A tryptophan on a β-strand, flanked by hydrophobic and charged side chains, distinguished the binding site on the target, the ribosomal silencing factor RsfS from Hydrogenibacillus. All structures and binding effects described here were model predictions, and experiments might show otherwise.

Target sequence: MAQAVAEALLNKKGEDVRILSLRGLSLIADYFVLASGTSRPHVQALYEAAVDVFLERGIRPRIEGAEHRRWVLVDGGSVIVHVFHEEERSYYGLERLWSDAPEVPLPSPAPAP

Starting 92-residue minibinder: SIEKFKKRLKQLKKYAEQVIEDVKAKEEGGDMDPVDYLLLKFLLRVLKTAIRRAREILEDNDDDEEIEELKEELEDLKEDIEDLIEKYEANH

A model of the two together, with the target as the first chain:
Amino acid sequence: MAQAVAEALLNKKGEDVRILSLRGLSLIADYFVLASGTSRPHVQALYEAAVDVFLERGIRPRIEGAEHRRWVLVDGGSVIVHVFHEEERSYYGLERLWSDAPEVPLPSPAPAP
Amino acid sequence: SIEKFKKRLKQLKKYAEQVIEDVKAKEEGGDMDPVDYLLLKFLLRVLKTAIRRAREILEDNDDDEEIEELKEELEDLKEDIEDLIEKYEANH
């Protein structure tokens, strides 16, 4: 799941895509997938791509922040996706809070048609 | 391990204290924005999960005073966050 989401974000040109493993650190989720968009429409395209990955796998995620598109949280249960506008990502300190979380290697993006 | 969990709770405590201080300053200045609200709601979920885990560990280690103290401190921070969330919802 987490790598499939990350692949979709990379295919939509997501910036600074990361997968963090929270296994053994927190019960809130097994993984975080983080990405930045360069504009509000780009943030929207990114989080919608993540939603589509969840839906393809029979999961209906909860979505928060879609109205402002500055930080959109897509909660699929075991995987939580964070899509930030690039100018605001460091402000929230999420990566600092989880700085000791192991990083999962990113998948290769799907070839362009 | 229990020691790694204690370190995690201390990190979470420091993070939550900073968020509460920053958002309180914005609230006193007349404006929390929708992203502050999302941050508070997300942090509330993180705190609730950590408190639940601490309670579970204390069932097997009921004499661990450091975990009990950390759990109580996180519960106080949770209440502060709940108060800020309530203020936002009352004004929006």

The binder faced the site with helices 1 and 2, the latter crossing target Trp71. Each candidate was made from, and compared with, the baseline, meaning the best design so far. Mutated residues belong to the binder and their contact partners to the target.

## Candidate 1

Phe42Leu + Arg45Tyr was classified as strongly affinity-reducing in the prediction. On helix 2, Phe42 had filled a largely hydrophobic patch around target Trp71, Leu73 and Leu94, while Arg45 formed a salt bridge with Asp75. The mutant could not be placed reliably, leaving its contacts unknown.

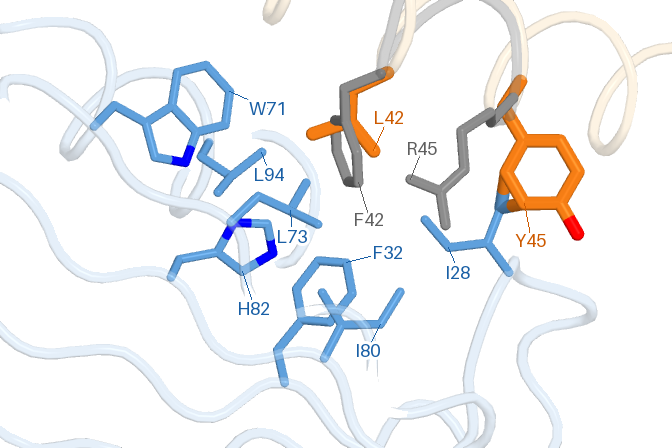
Phe42Leu + Arg45Tyr near target Trp71, Leu73 and Leu94, with old side chains gray, new ones orange and target residues blue. Each close-up shows one of several predicted models, with close polar atoms joined by dashes; a bond that most other predictions lack is treated as absent in the text.

## Candidate 2

Against the baseline, Arg8Lys + Leu38Asn gave weaker predicted binding. On helix 1, Lys8 kept arginine's bonds to target Asp100 and the Leu97 backbone but left Trp98 for Leu25 and Leu27. On helix 2, Asn38 traded packing against Glu64 and Trp71 for a hydrogen bond to His68. Binder Lys41 also lost its salt bridge to target Glu64.

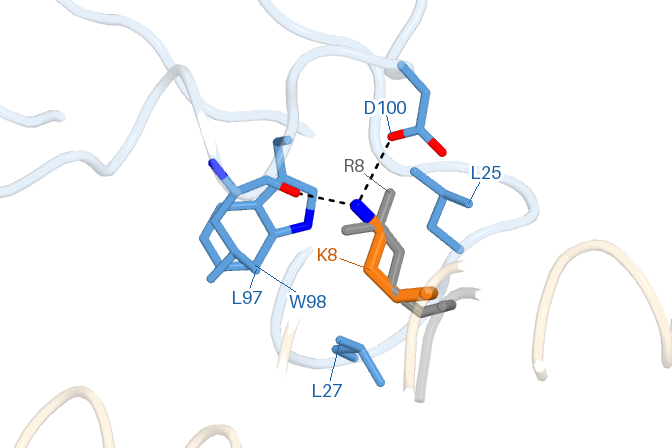
Arg8Lys near target Leu97, Trp98 and Asp100.

## Candidate 3

The Lys26Met + Leu38Phe variant was modelled to engage the target less strongly than the baseline. Phe38 extended its packing to target Leu73, but Met26, on helix 1, could not reproduce lysine's hydrogen bond to Tyr91. Binder Lys41 again lost its salt bridge, so polar losses may have outweighed the added packing.

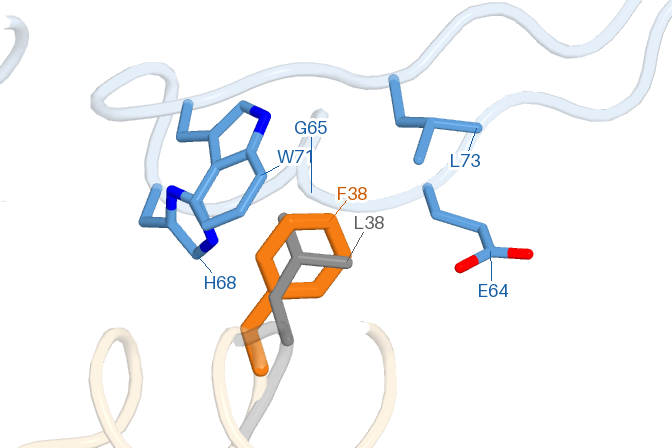
Leu38Phe near target Glu64, Trp71 and Leu73.

## Candidate 4

Following Arg8Gln + Thr49Gly, predicted binding was about as strong as before, and the baseline was kept. Gln8 exchanged arginine's contacts for packing on target Leu25, and Gly49, on helix 2, nearly lost touch with Leu27. Binder Lys7 took over the salt bridge to target Asp100, perhaps compensating.

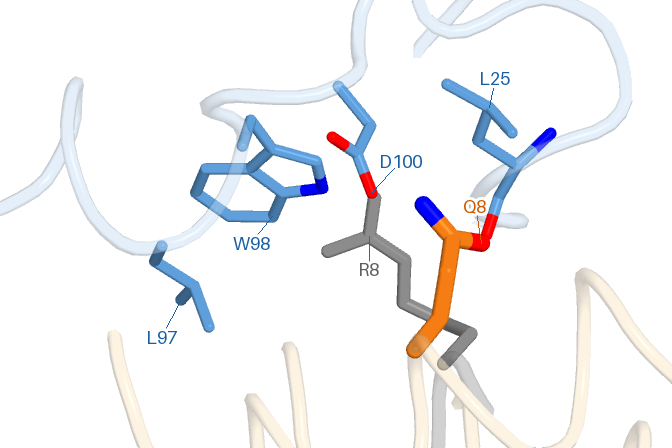
Arg8Gln near target Leu25, Trp98 and Asp100.

## Candidate 5

Thr49Ser + Arg53Met was classed as affinity-enhancing in the prediction and became the baseline. Whereas Thr49 had only packed on target Leu27, Ser49 hydrogen-bonded to Ser26 and the Leu27 backbone. Further along helix 2, Met53 lay across Leu25, Ser26 and Leu27, where arginine had made no steady contact. This leucine-rich loop apparently suited a small hydroxyl group paired with a flexible hydrophobe.

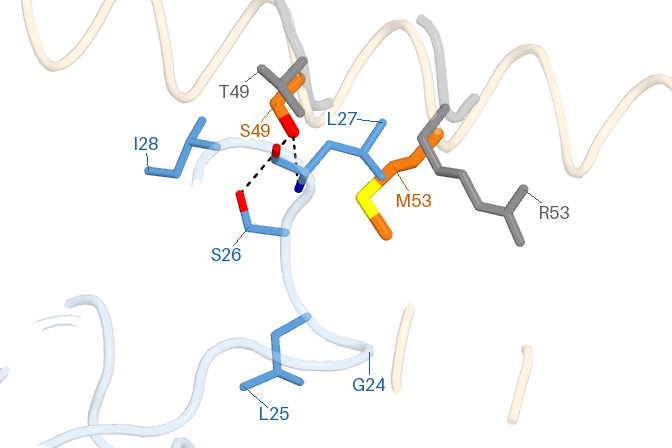
Thr49Ser + Arg53Met against the target loop from Gly24 to Ile28.

## Candidate 6

Relative to the baseline, Val46Asp + Met53Gln gave much weaker predicted binding. Asp46, on helix 2, still lay against target Trp98, probably paying to shed water from its charge. Polar Gln53 only grazed the loop that methionine had covered, and binder Ser49 lost its bond to target Ser26.

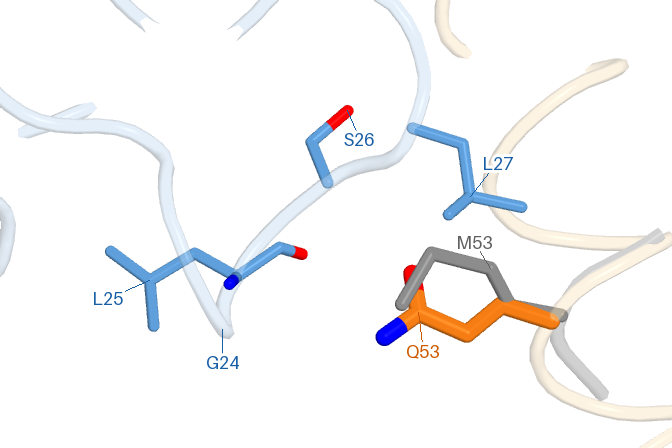
Met53Gln near target Leu25, Ser26 and Leu27.

## Candidate 7

The Leu38Ile + Phe42Ile variant was predicted to bind less strongly than the baseline. Ile38 kept target Trp71 but lost Glu64, and Ile42 reached only Trp71 and His82. Side chains branched at the β-carbon suit helices less well than leucine does, which may have contributed.

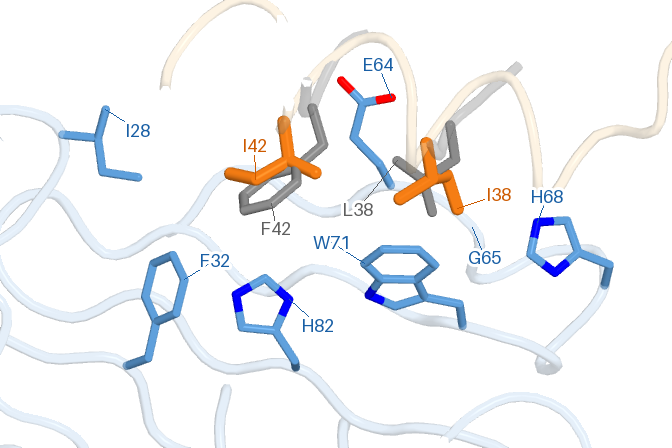
Leu38Ile + Phe42Ile near target Glu64, Trp71 and His82.

## Candidate 8

After Arg8Ser + Phe42Trp, predicted binding was far weaker. Ser8 lost arginine's bonds and hardly reached target Leu25, although binder Lys7 picked up Asp100. Trp42 lost Leu94 but added Ile80 and Trp98. This broader contact did not explain the size of the decline.

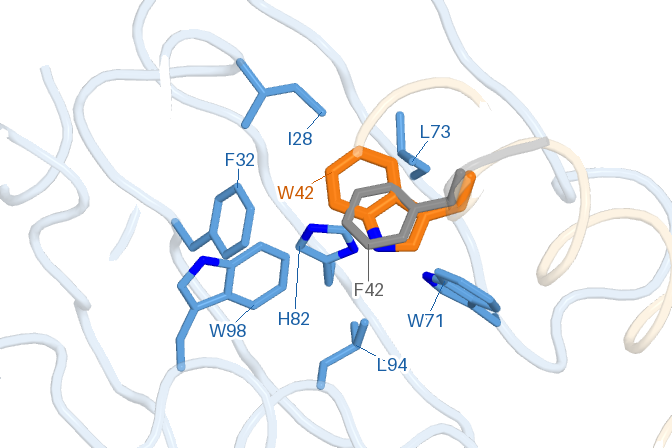
Phe42Trp near target Trp71, Leu94 and Trp98.

## Candidate 9

Arg52Lys + Glu73Gln was classified as affinity-neutral in the prediction and was not retained. Lys52, on helix 2, packed on target Leu27 as arginine had, consistent with their similar hydrocarbon stems. Binder position 73, on helix 3, made no steady target contact in either form.

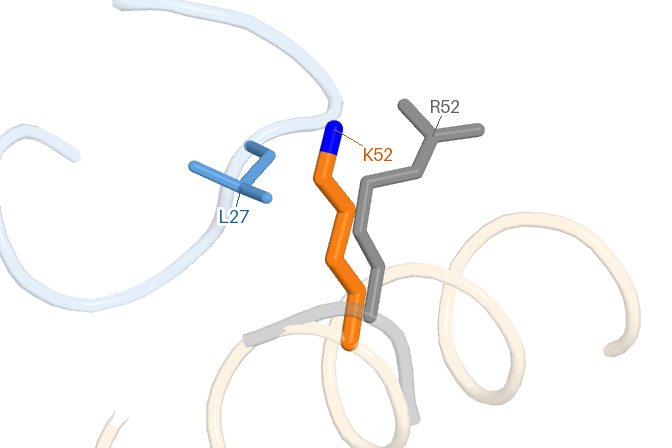
Arg52Lys beside target Leu27.

## Candidate 10

Compared with the baseline, Arg8Ser + Leu39Glu gave weaker predicted binding. Ser8 retained only the contact with target Leu25. Glu39, on helix 2, still touched Trp71 but placed a charge where leucine had offered a nonpolar surface. Binder Tyr15 and Val35 also lost their contacts with target Tyr92.

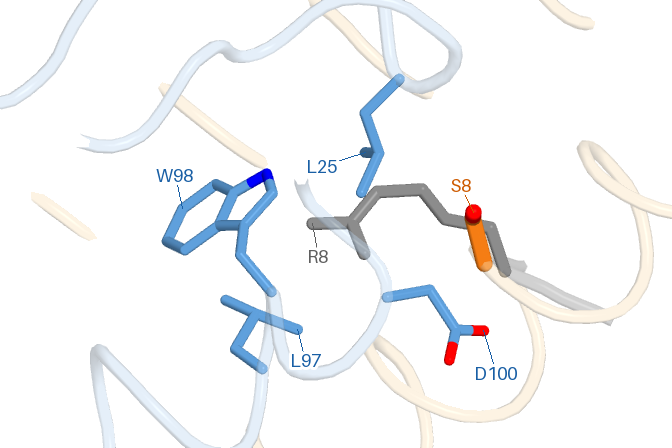
Arg8Ser near target Leu25, Trp98 and Asp100.

## Candidate 11

The Leu38Gln + Phe42Leu variant was modelled to engage the target more strongly and became the baseline. Gln38 preserved the packing on target Glu64 and Trp71 while hydrogen-bonding to His68 and the Trp71 backbone, a combination the shorter asparagine had not achieved. Leu42 contacted only Trp71 and Leu94. Phenylalanine was therefore dispensable in this setting, which suggested, without proving, that Arg45Tyr had harmed candidate 1.

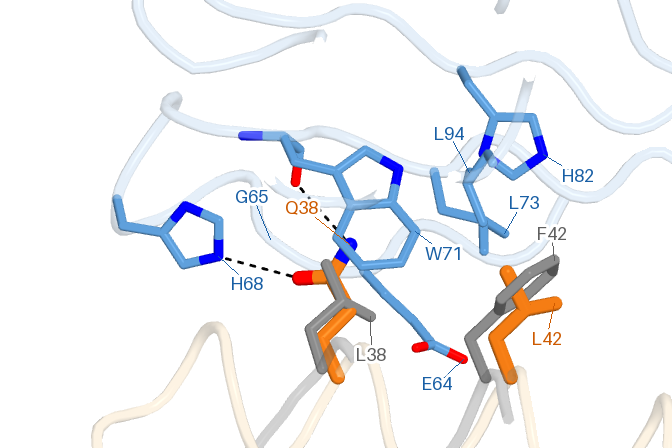
Leu38Gln + Phe42Leu near target His68, Trp71 and Leu94.

## Candidate 12

Following Tyr15Ala + Asp36His + Arg45Leu, predicted binding weakened greatly. On helix 1, Ala15 kept target Leu97 but lost tyrosine's packing on Gly93 and hydrogen bond to the Tyr92 backbone. Leu45 gave up the Asp75 salt bridge, and binder Lys26 lost its bond to target Tyr91. His36, on helix 2, gained packing on Tyr92, evidently too little to compensate.

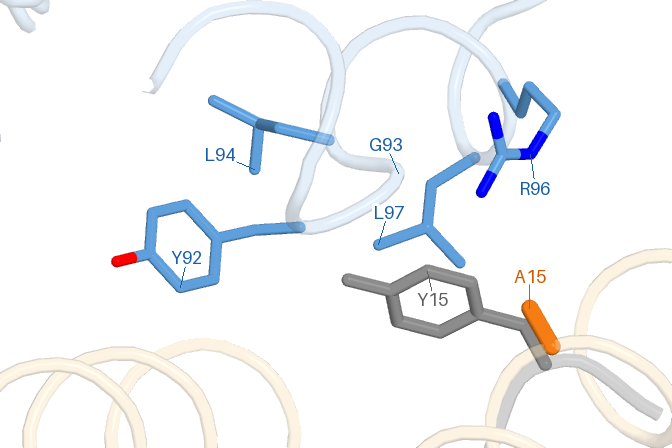
Tyr15Ala near target Tyr92, Gly93 and Leu97.

## Candidate 13

Leu42Val + Ser49Asn was classed as strongly affinity-reducing in the prediction. The shorter Val42 kept target Trp71 but no longer reached Leu94. Asn49 preserved serine's hydrogen bonds and added packing, although binder Arg52 left target Leu27. Lost reach at position 42 and crowding at 49 were both plausible causes.

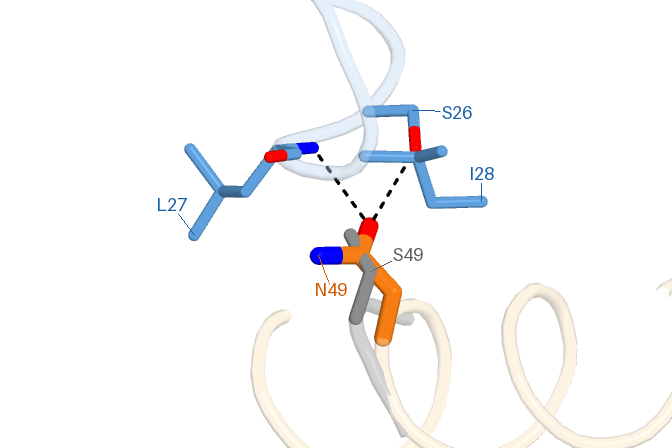
Ser49Asn near target Ser26, Leu27 and Ile28.

## Candidate 14

Against the baseline, Tyr15Asn + Asp33Tyr + Arg52Asn gave far weaker predicted binding. Asn15, like alanine, retained only target Leu97. Tyr33, in the loop before helix 2, abandoned the salt bridge to Arg70, and Asn52 lost contact with Leu27. These widely separated losses could not be weighed individually.

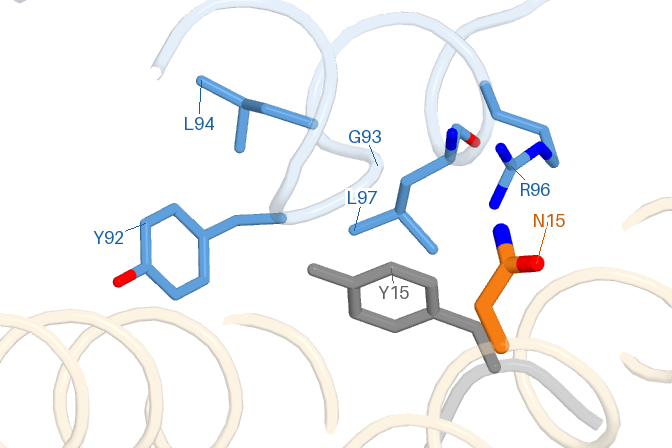
Tyr15Asn near target Tyr92, Gly93 and Leu97.

## Candidate 15

The Lys26Phe + Ser49Phe variant was predicted to bind much less strongly than the baseline. Phe26 lost contact with target Tyr91, and Phe49 packed on Ser26 and Leu27 without serine's hydrogen bonds. Binder Arg52 and Met53 also lost packing on that loop, suggesting that the ring held it away.

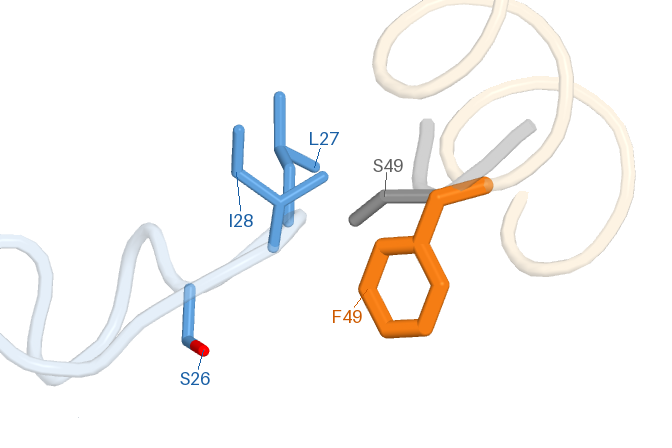
Ser49Phe near target Ser26, Leu27 and Ile28.

## Candidate 16

After Arg8Met + Leu42Ile, predicted binding was much weaker. Met8 lost arginine's bonds and its packing on target Trp98, while Ile42 exchanged Leu94 for Leu73. Binder residues 49, 52 and 53 also lost some loop contacts. New bonds from binder Lys7 and Gln11 to target Asp100 did not offset the decline.

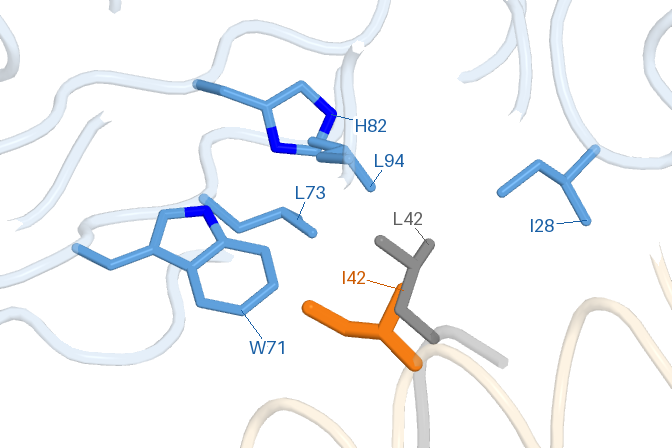
Leu42Ile near target Trp71, Leu73 and Leu94.

## Candidate 17

Arg8Tyr + Gln11Ile + Leu39Trp was classified as affinity-enhancing in the prediction and became the baseline. Tyr8 lost arginine's bonds but kept its packing on target Leu25 and Trp98, while binder Lys7 supplied the salt bridge to Asp100. On helix 1, Ile11 packed on Leu97, whereas glutamine had only brushed Arg96 and Ser99. Trp39 extended from Trp71 to Tyr91 and Tyr92. Wider nonpolar coverage probably explained the gain, though no mutation was isolated.

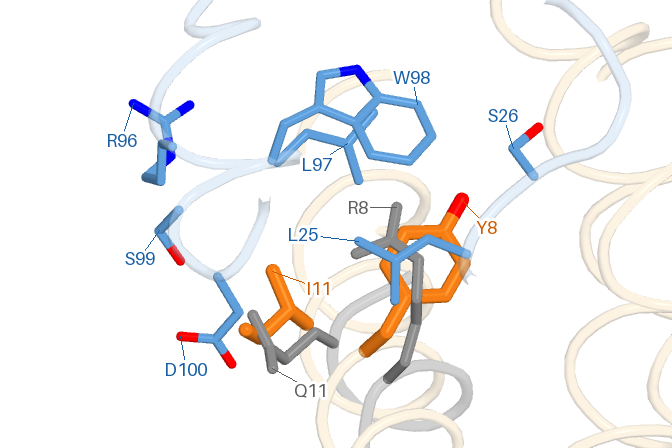
Arg8Tyr + Gln11Ile near target Leu25, Leu97, Trp98 and Asp100.

## Final design and site preferences

Candidate 17 was the best overall, with a confidently modelled interface and far stronger predicted binding than the starting design. It carried Arg8Tyr + Gln11Ile + Leu38Gln + Leu39Trp + Phe42Leu + Thr49Ser + Arg53Met.

Final sequence: SIEKFKKYLKILKKYAEQVIEDVKAKEEGGDMDPVDYQWLKLLLRVLKSAIRMAREILEDNDDDEEIEELKEELEDLKEDIEDLIEKYEANH

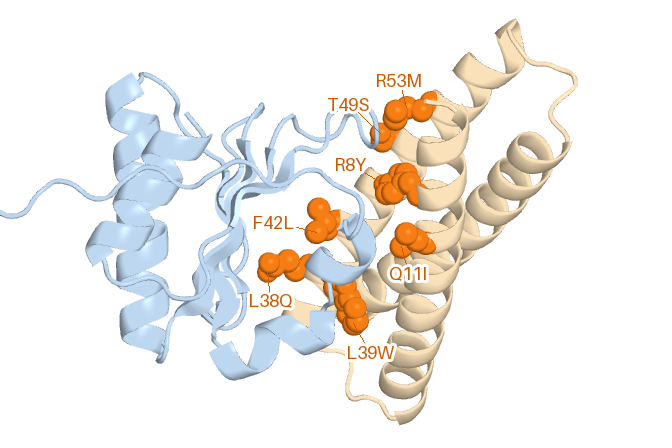
The final complex, with the target pale blue, the binder pale orange and side chains that differ from the start as orange spheres.

Because mutations were always combined, preferences at single positions remained inferences. Around target Trp71, the predictions favored glutamine at binder position 38 for both packing and hydrogen bonding, a large aromatic at 39, and leucine at 42. Every candidate with valine, isoleucine or tryptophan at 42, and so without that position's contact to target Leu94, had weaker predicted binding.

Along the target helix bearing Leu97 and Trp98, the predictions favored binder Tyr8, Ile11, Leu12 and Val46 as nonpolar cover, with Tyr15 bonding to the target's Tyr92 backbone. At the Leu25–Leu27 loop, they favored a small hydrogen-bonding residue at binder position 49, a long stem at 52 and methionine at 53. Binder Lys7, Asp33 and Arg45 supplied complementary charges for target Asp100, Arg70 and Asp75, respectively.

The predictions disfavored combinations that put acidic residues at binder positions 39 or 46, added bulk at 49, shortened Tyr15, or removed the charge at 33 or 45.